# Fitting a nanobody to a stress-response barrel protein

The target is a stress-response A/B barrel domain-containing protein from Mortierellaceae: MAFIHIILLKFKESVTEQDAQEILRNLANIKNTLPGVIESVQLGVNFNHRSKGFTHGFTMVFKDRSALDTYIKAPEHVNVAKQYVHPNMEDILAFDYETADFSAPTL

The starting binder is a 119-residue nanobody: DVQLVESGGGLVQAGGSLRLSCAASGFTFGDHVVYWGRQAPGKGREWVSGIGPGGSNTAYASSVKGRFTISRDNAKNTLYLQMNNLKPEDTALYYCAKPKGDYDDEDYWGQGTQVTVSS

The predicted pose of the binder on its target:
């Protein structure tokens, strides 16, 4: 089982694509500054028109709830969020779930 | 209830120093990241510096790095900001804050303490 942390980002109008890329690089770097906590991280730019205005995002994978809780509280994450993410966002969508096995037979 | 009460602001000449304090209550202070922010007249809120629960994981905005030092005393439930070599652009309402959740705009913060740096 894994814990999936999905964040979609809608930037303020004043944020350039260069600014957005710097923000994503700082988010990606958390895996390096907080070793052994984030299983994987993937970040990118949306190319789908059905985006509700969200233009960028990332998915982080954690092996258990303890790792997710460690990340949420860690200064390595909190400082990046407060310095780079929150001041530049028009909106954020967070979607967290624990993976489950849906391969069981149905009637 | 979470309470954060800032003190130590005032009027200071450029090049001077101030030390801000933040008294925390209503939560286990030593278990949480806490941070300083500021809001200058006519500008949005700016994150200034954050510090981890143990007092060692510190980070600074580029505009203050090398001049400001964040610290905490978990026994006294107090967060500090030592501000040296103050500049007029440091003029702002300074507030301390406690994160509430990931990317939540509704962090807990105090009413702030005014810092005014004259030339």
């Amino acid at each position: 089982m894994a814990f999936i942390h999905i964040i979609l980002l809608k930037f303020k109008e004043s944020v350039t694509e260069q600014d957005a890329q710097e923000i994503l690089r700082n988010l990606a770097n958390i895996k390096n500054t907080l070793p052994g906590v984030i299983e994987s991280v993937q970040l990118g730019v949306n190319f789908n028109h059905r985006s509700k205005g969200f233009t960028h995002g990332f998915t982080m994978v954690f092996k258990d709830r303890s790792a997710l809780d460690t990340y949420i509280k860690a200064p390595e994450h909190v400082n990046v969020a407060k310095q780079y993410v929150h001041p530049n966002m028009e909106d954020i969508l967070a979607f967290d779930y624990e993976t489950a096995d849906f391969s069981a037979p149905t009637l | 209830d979470v309470q954060l009460v800032e003190s130590g602001g005032g009027l200071v000449q450029a090049g001077g120093s101030l030390r801000l304090s933040c008294a925390a209550s209503g939560f286990t202070f030593g278990d949480h990241v806490v941070y300083w922010g500021r809001q200058a007249p006519g500008k949005g809120r700016e994150w200034v510096s954050g510090i981890g629960p143990g007092g060692s994981n510190t980070a600074y905005a580029s505009s203050v790095k090398g001049r400001f030092t964040i610290s905490r005393d978990n026994a006294k439930n107090t967060l500090y900001l030592q501000m040296n070599n103050l500049k007029p652009e440091d003029t702002a309402l300074y507030y301390c804050a406690k994160p509430k959740g990931d990317y939540d705009d509704e962090d807990y913060w105090g009413q702030g303490t005014q810092v005014t740096v004259s030339s």

The site spans helix and strand surfaces. Binder V33, Y35, W47 and N57 rest on a helical stretch that includes target P75, V78, N79 and K82, while Y103, in the binder's CDR3 loop, reaches target I92 on a strand. Numbering is sequential along each chain and follows no antibody scheme.

All structures, and all verdicts on binding, are computed rather than measured. Each mutant is built on, and compared with, the baseline: the best design so far.

## 1. N57Y+D107Y

Problem: Should I expect N57Y+D107Y to boost binding?

Solution: No, expect a decline. Binder N57 touches target P75 and hydrogen-bonds to target E76, while binder D107 forms a salt bridge with target K82. The mutant cannot be placed reliably, but neutral tyrosine could not keep that charge pair.

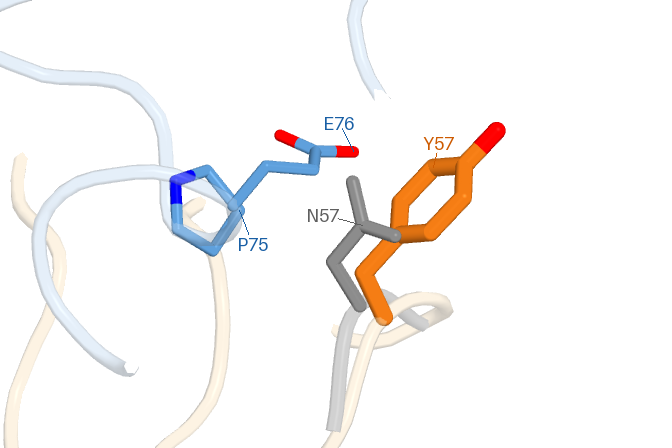
N57Y overlaid on the baseline pose near target P75 and E76, with the old side chain gray, the new one orange and target residues blue. Only one of the repeated predictions is pictured each time, with dashes for its possible hydrogen bonds; some don't hold up in repeat predictions, and the text doesn't count them.

## 2. I51Y+G52W

Problem: Is I51Y+G52W a weaker or stronger partner for the target?

Solution: Weaker, the prediction says. In CDR2, I51 and G52 only graze target N79 and P75, respectively. Two large rings may crowd the helix, though their positions are uncertain.

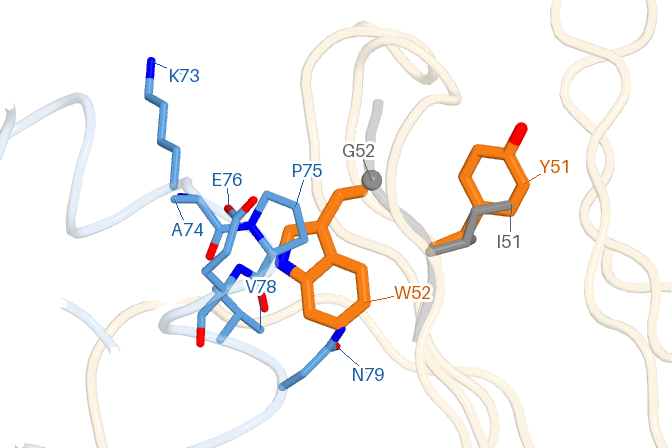
I51Y+G52W overlaid on the baseline pose near target P75 and N79.

## 3. N57S+D107E

Problem: Would N57S+D107E bind less well than the baseline?

Solution: Yes, it is predicted to. Serine stays polar and glutamate stays negative, yet no dependable pose emerges. Their altered lengths may disturb the contacts with target E76 and K82.

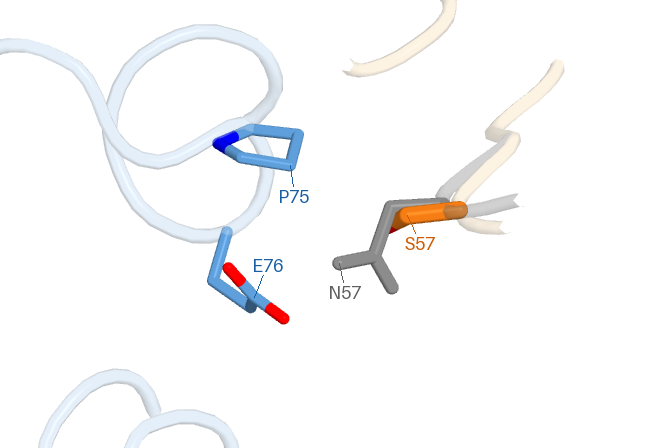
N57S overlaid on the baseline pose beside target P75 and E76.

## 4. N57H+Y103N

Problem: Does N57H+Y103N weaken or strengthen the binder's grip?

Solution: It weakens the predicted grip. Binder Y103 lies against target I7 and I92, hydrophobic side chains that probably suit a ring better than an amide. The new contacts are unclear, and histidine may share the blame.

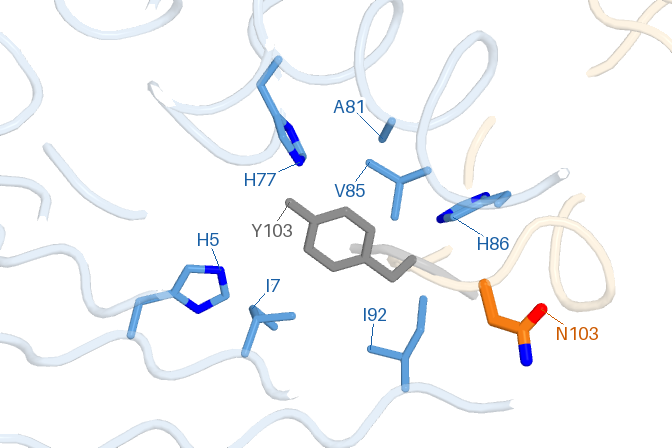
Y103N overlaid on the baseline pose near target I7 and I92.

## 5. V33L+Y35A

Problem: Is binding impaired by V33L+Y35A?

Solution: Yes, predicted binding suffers. In CDR1, V33 meets target P75 and V78, and Y35 leans on target K82. The mutant's placement is unsettled; alanine may leave a gap while leucine crowds the helix.

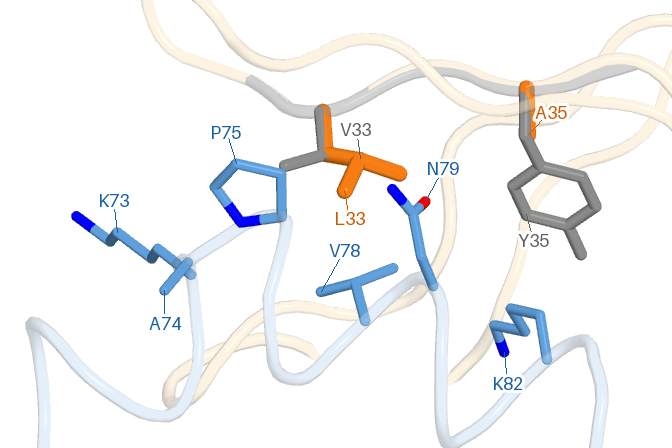
V33L+Y35A overlaid on the baseline pose near target P75, V78 and K82.

## 6. G50H+A59S

Problem: Should I expect G50H+A59S to improve binding?

Solution: No, expect it to fall. Binder A59 rests on target N79, which binder G50 just brushes. Added bulk and polarity may fit poorly here, but there is no trustworthy pose to check.

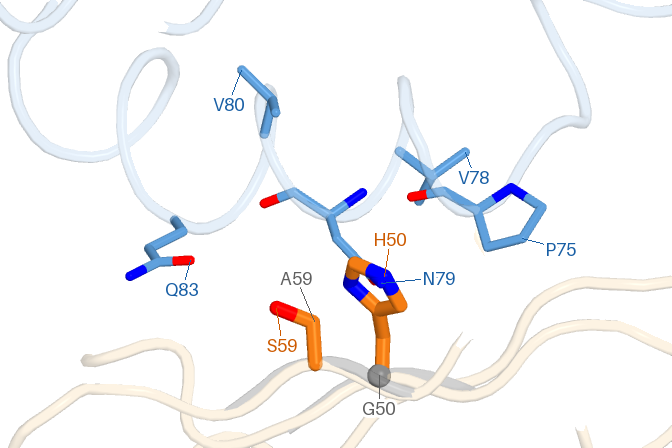
G50H+A59S overlaid on the baseline pose near target N79 and Q83.

## 7. N57D+Y103S

Problem: Is N57D+Y103S a weaker or stronger partner?

Solution: Weaker, by prediction, and with no clear pose. Aspartate could repel target E76, which binder N57 hydrogen-bonds to, and serine gives up the ring that covers target I7 and I92.

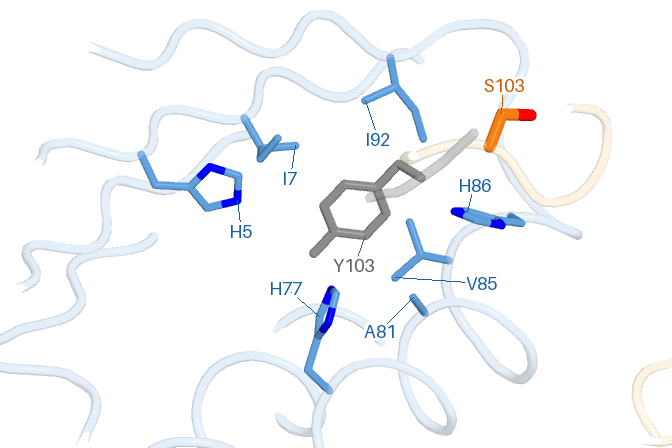
Y103S overlaid on the baseline pose near target I7 and I92.

## 8. V33F

Problem: Would V33F bind less well than the baseline?

Solution: Yes, less well in the model. Phenylalanine may be too large for valine's spot against target P75 and V78, although the mutant's own contacts remain unresolved.

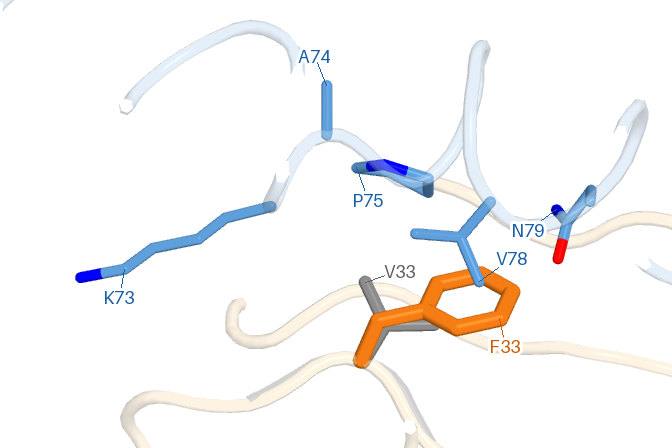
V33F overlaid on the baseline pose against target P75 and V78.

## 9. Y35F+D105F

Problem: Does Y35F+D105F loosen or tighten the grip?

Solution: It tightens the predicted grip and becomes the baseline. Binder F35 still meets target K82 without the hydroxyl. Binder D105 has no steady partner, whereas F105 settles against target H86 and I92, plausibly burying hydrophobic surface. Neither replacement can be credited alone.

Among other shifts, binder D102 trades a hydrogen bond to target H77 for a salt bridge with target K73, and binder W47 loses its packing against target N79.

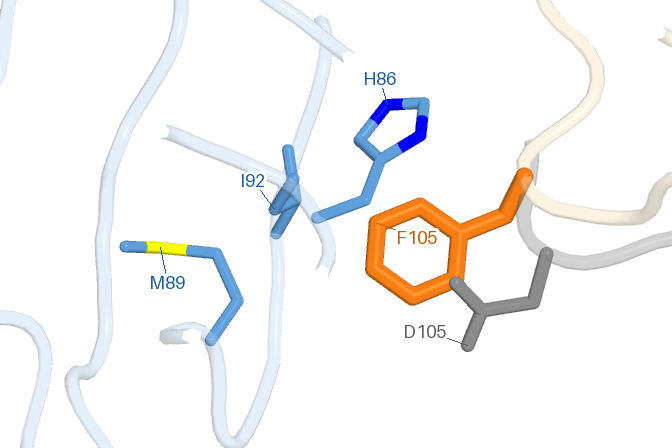
D105F beside target H86, M89 and I92.

## 10. F105N

Problem: Is binding impaired by F105N?

Solution: Yes, modelled binding drops, and the pose becomes uncertain. This lone replacement suggests that the patch at target H86 and I92 prefers a hydrophobic partner to a small polar amide.

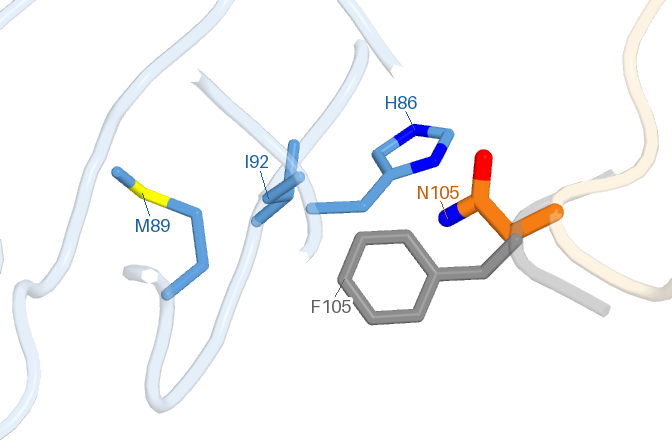
F105N near target H86, M89 and I92.

## 11. F105W+D107E

Problem: Should I expect a boost from F105W+D107E?

Solution: No, expect a steep decline. Tryptophan may overfill the patch at target H86 and I92, and the longer glutamate may misalign the salt bridge to target K82. With no reliable pose, both ideas are tentative.

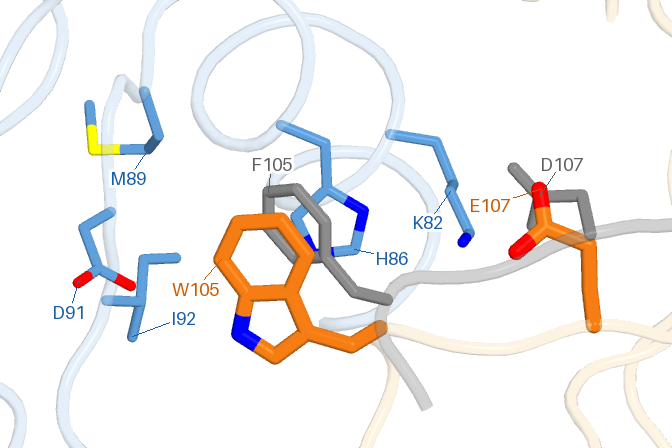
F105W+D107E near target K82, H86 and I92.

## 12. V33L+Y103V

Problem: Is V33L+Y103V a weaker or stronger partner?

Solution: Far weaker, the calculation suggests, and it finds no convincing placement. Valine may fall short of target I72, which binder Y103 now touches, while leucine adds bulk beside target P75 and V78.

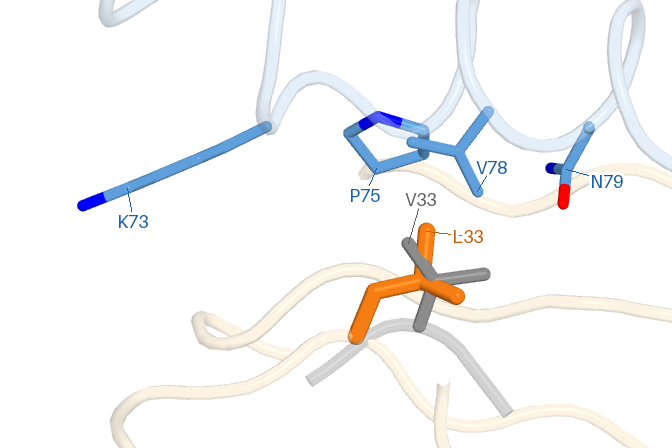
V33L near target P75 and V78.

## 13. I51Q+P53F

Problem: Would I51Q+P53F bind less well than the baseline?

Solution: Yes, that is the prediction. Binder P53 sits against target P75, while binder I51 hardly reaches the target. The new contacts are unknown, but losing a rigid proline and a hydrophobic isoleucine could reshape CDR2.

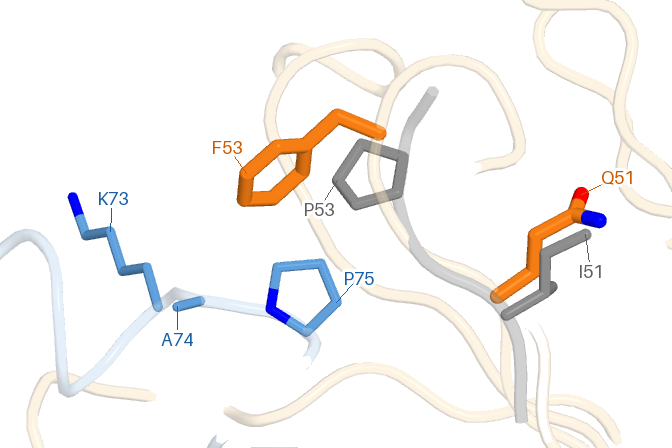
I51Q+P53F near target K73, A74 and P75.

## 14. V33N+F105L

Problem: Does V33N+F105L weaken or strengthen the grip?

Solution: It strengthens the computed grip, and both replacements carry forward. Binder N33 keeps the contact with target V78 and adds a hydrogen bond to the backbone of target K73. Binder L105 holds target H86 and I92 and also reaches M89, perhaps because a branched chain fits better than a flat ring. Either or both could explain the gain.

Elsewhere, binder W47 regains target N79, and binder P53 stops packing against target P75.

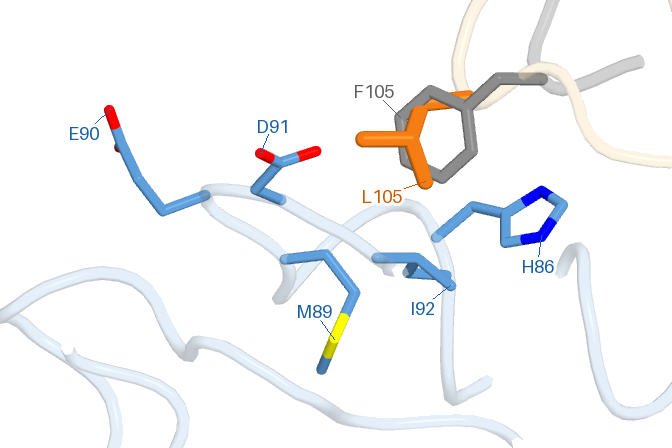
F105L against target H86, M89 and I92.

## 15. Y103S+D104Q

Problem: Is binding impaired by Y103S+D104Q?

Solution: Yes, severely, according to the model, which leaves the pose in doubt. Binder Y103 now nestles against target H5, I72 and A94 and hydrogen-bonds to target D96, a span serine probably cannot cover. Replacing binder D104 may also upset its backbone-mediated hydrogen bonds with target K82 and H86.

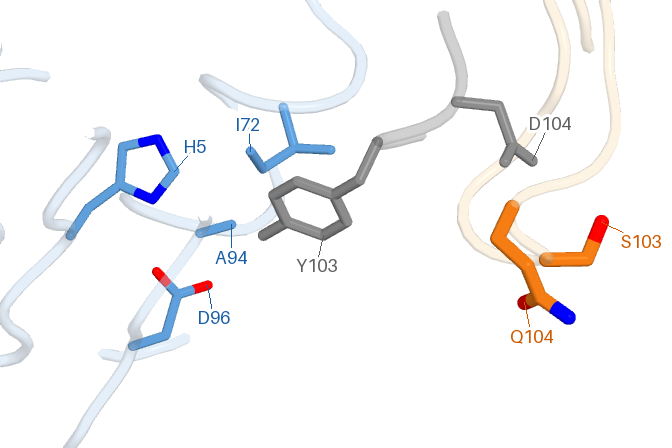
Y103S+D104Q overlaid on the baseline pose near target H5, I72, A94 and D96.

## 16. N57G

Problem: Should I expect N57G to boost binding?

Solution: Yes, a large boost is predicted, making this the baseline. Asparagine's contacts with target P75 and E76 give way to a backbone hydrogen bond with target N79. Glycine's flexibility and lack of a side chain may let CDR2 approach the helix in a way the other residues tried here cannot.

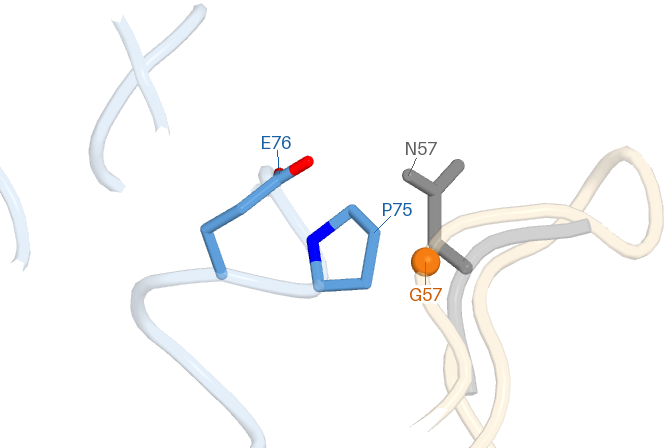
N57G beside target P75 and E76.

## 17. G50Q+G57P

Problem: Is G50Q+G57P a weaker or stronger partner?

Solution: Much weaker in the prediction, with no firm placement. Proline restricts the backbone and lacks an amide hydrogen, so it may break the bond to target N79. Glutamine may crowd that same residue.

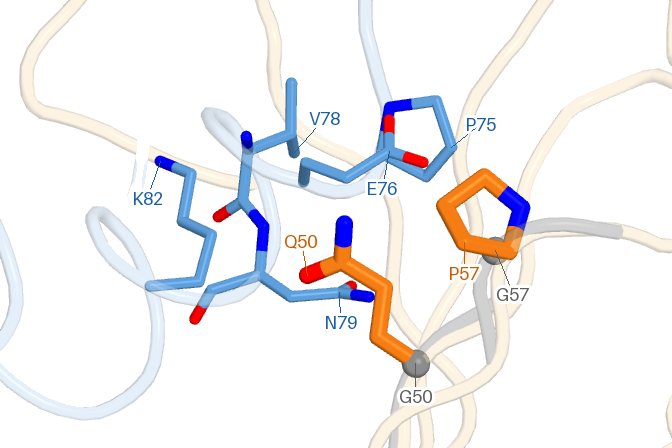
G50Q+G57P overlaid on the baseline pose near target P75 and N79.

## 18. F35Y+G57N

Problem: Would F35Y+G57N bind less well than the baseline?

Solution: Yes, far less well, as modelled. Binder Y35 still touches target K82, but binder N57 returns to target P75 without the backbone bond to target N79. Binder D102 loses its salt bridge with target K73, though binder Y103 gains a hydrogen bond to target H5. Mutant 16 points to losing glycine as the likelier cause.

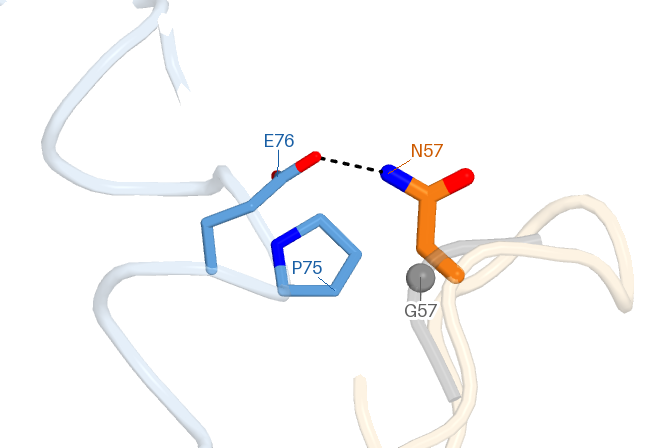
G57N beside target P75 and E76.

## What this target wants

The best design is mutant 16, which carries V33N+Y35F+N57G+D105L and is predicted to bind far better than the start: DVQLVESGGGLVQAGGSLRLSCAASGFTFGDHNVFWGRQAPGKGREWVSGIGPGGSGTAYASSVKGRFTISRDNAKNTLYLQMNNLKPEDTALYYCAKPKGDYDLEDYWGQGTQVTVSS

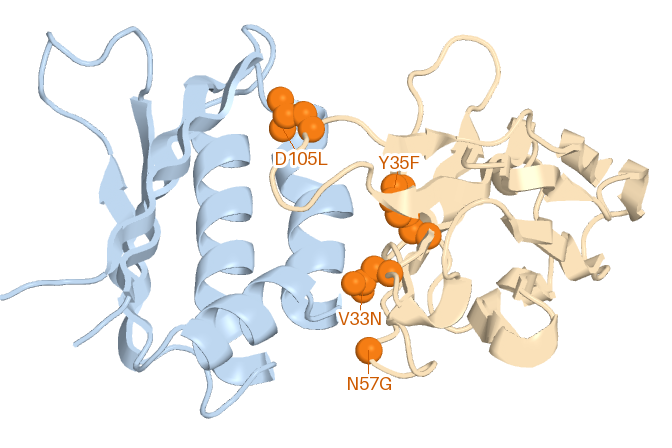
The whole final complex, with the target pale blue, the binder pale orange and side chains that differ from the start as orange spheres.

Along the target's helical face, the predictions favor compact binder residues: asparagine at 33 to bond with the backbone of target K73, and glycine at 57 and alanine at 59 beside target N79. The binder's aromatic F35 and W47, together with P99 and the negatively charged D107, surround target K82.

In CDR3, they favor a medium-sized hydrophobic residue at 105 against target H86, M89 and I92, and tyrosine at 103 for both packing and a hydrogen bond to target D96. Binder D102 pairs with target K73, and binder D104 adds backbone-mediated bonds.

The predictions argue against bulk at binder position 33, replacing glycine at 57, and a small polar residue at 105. They also disfavor enlarging positions 50 to 53, shrinking Y103 and replacing D107, though that evidence comes only from paired replacements.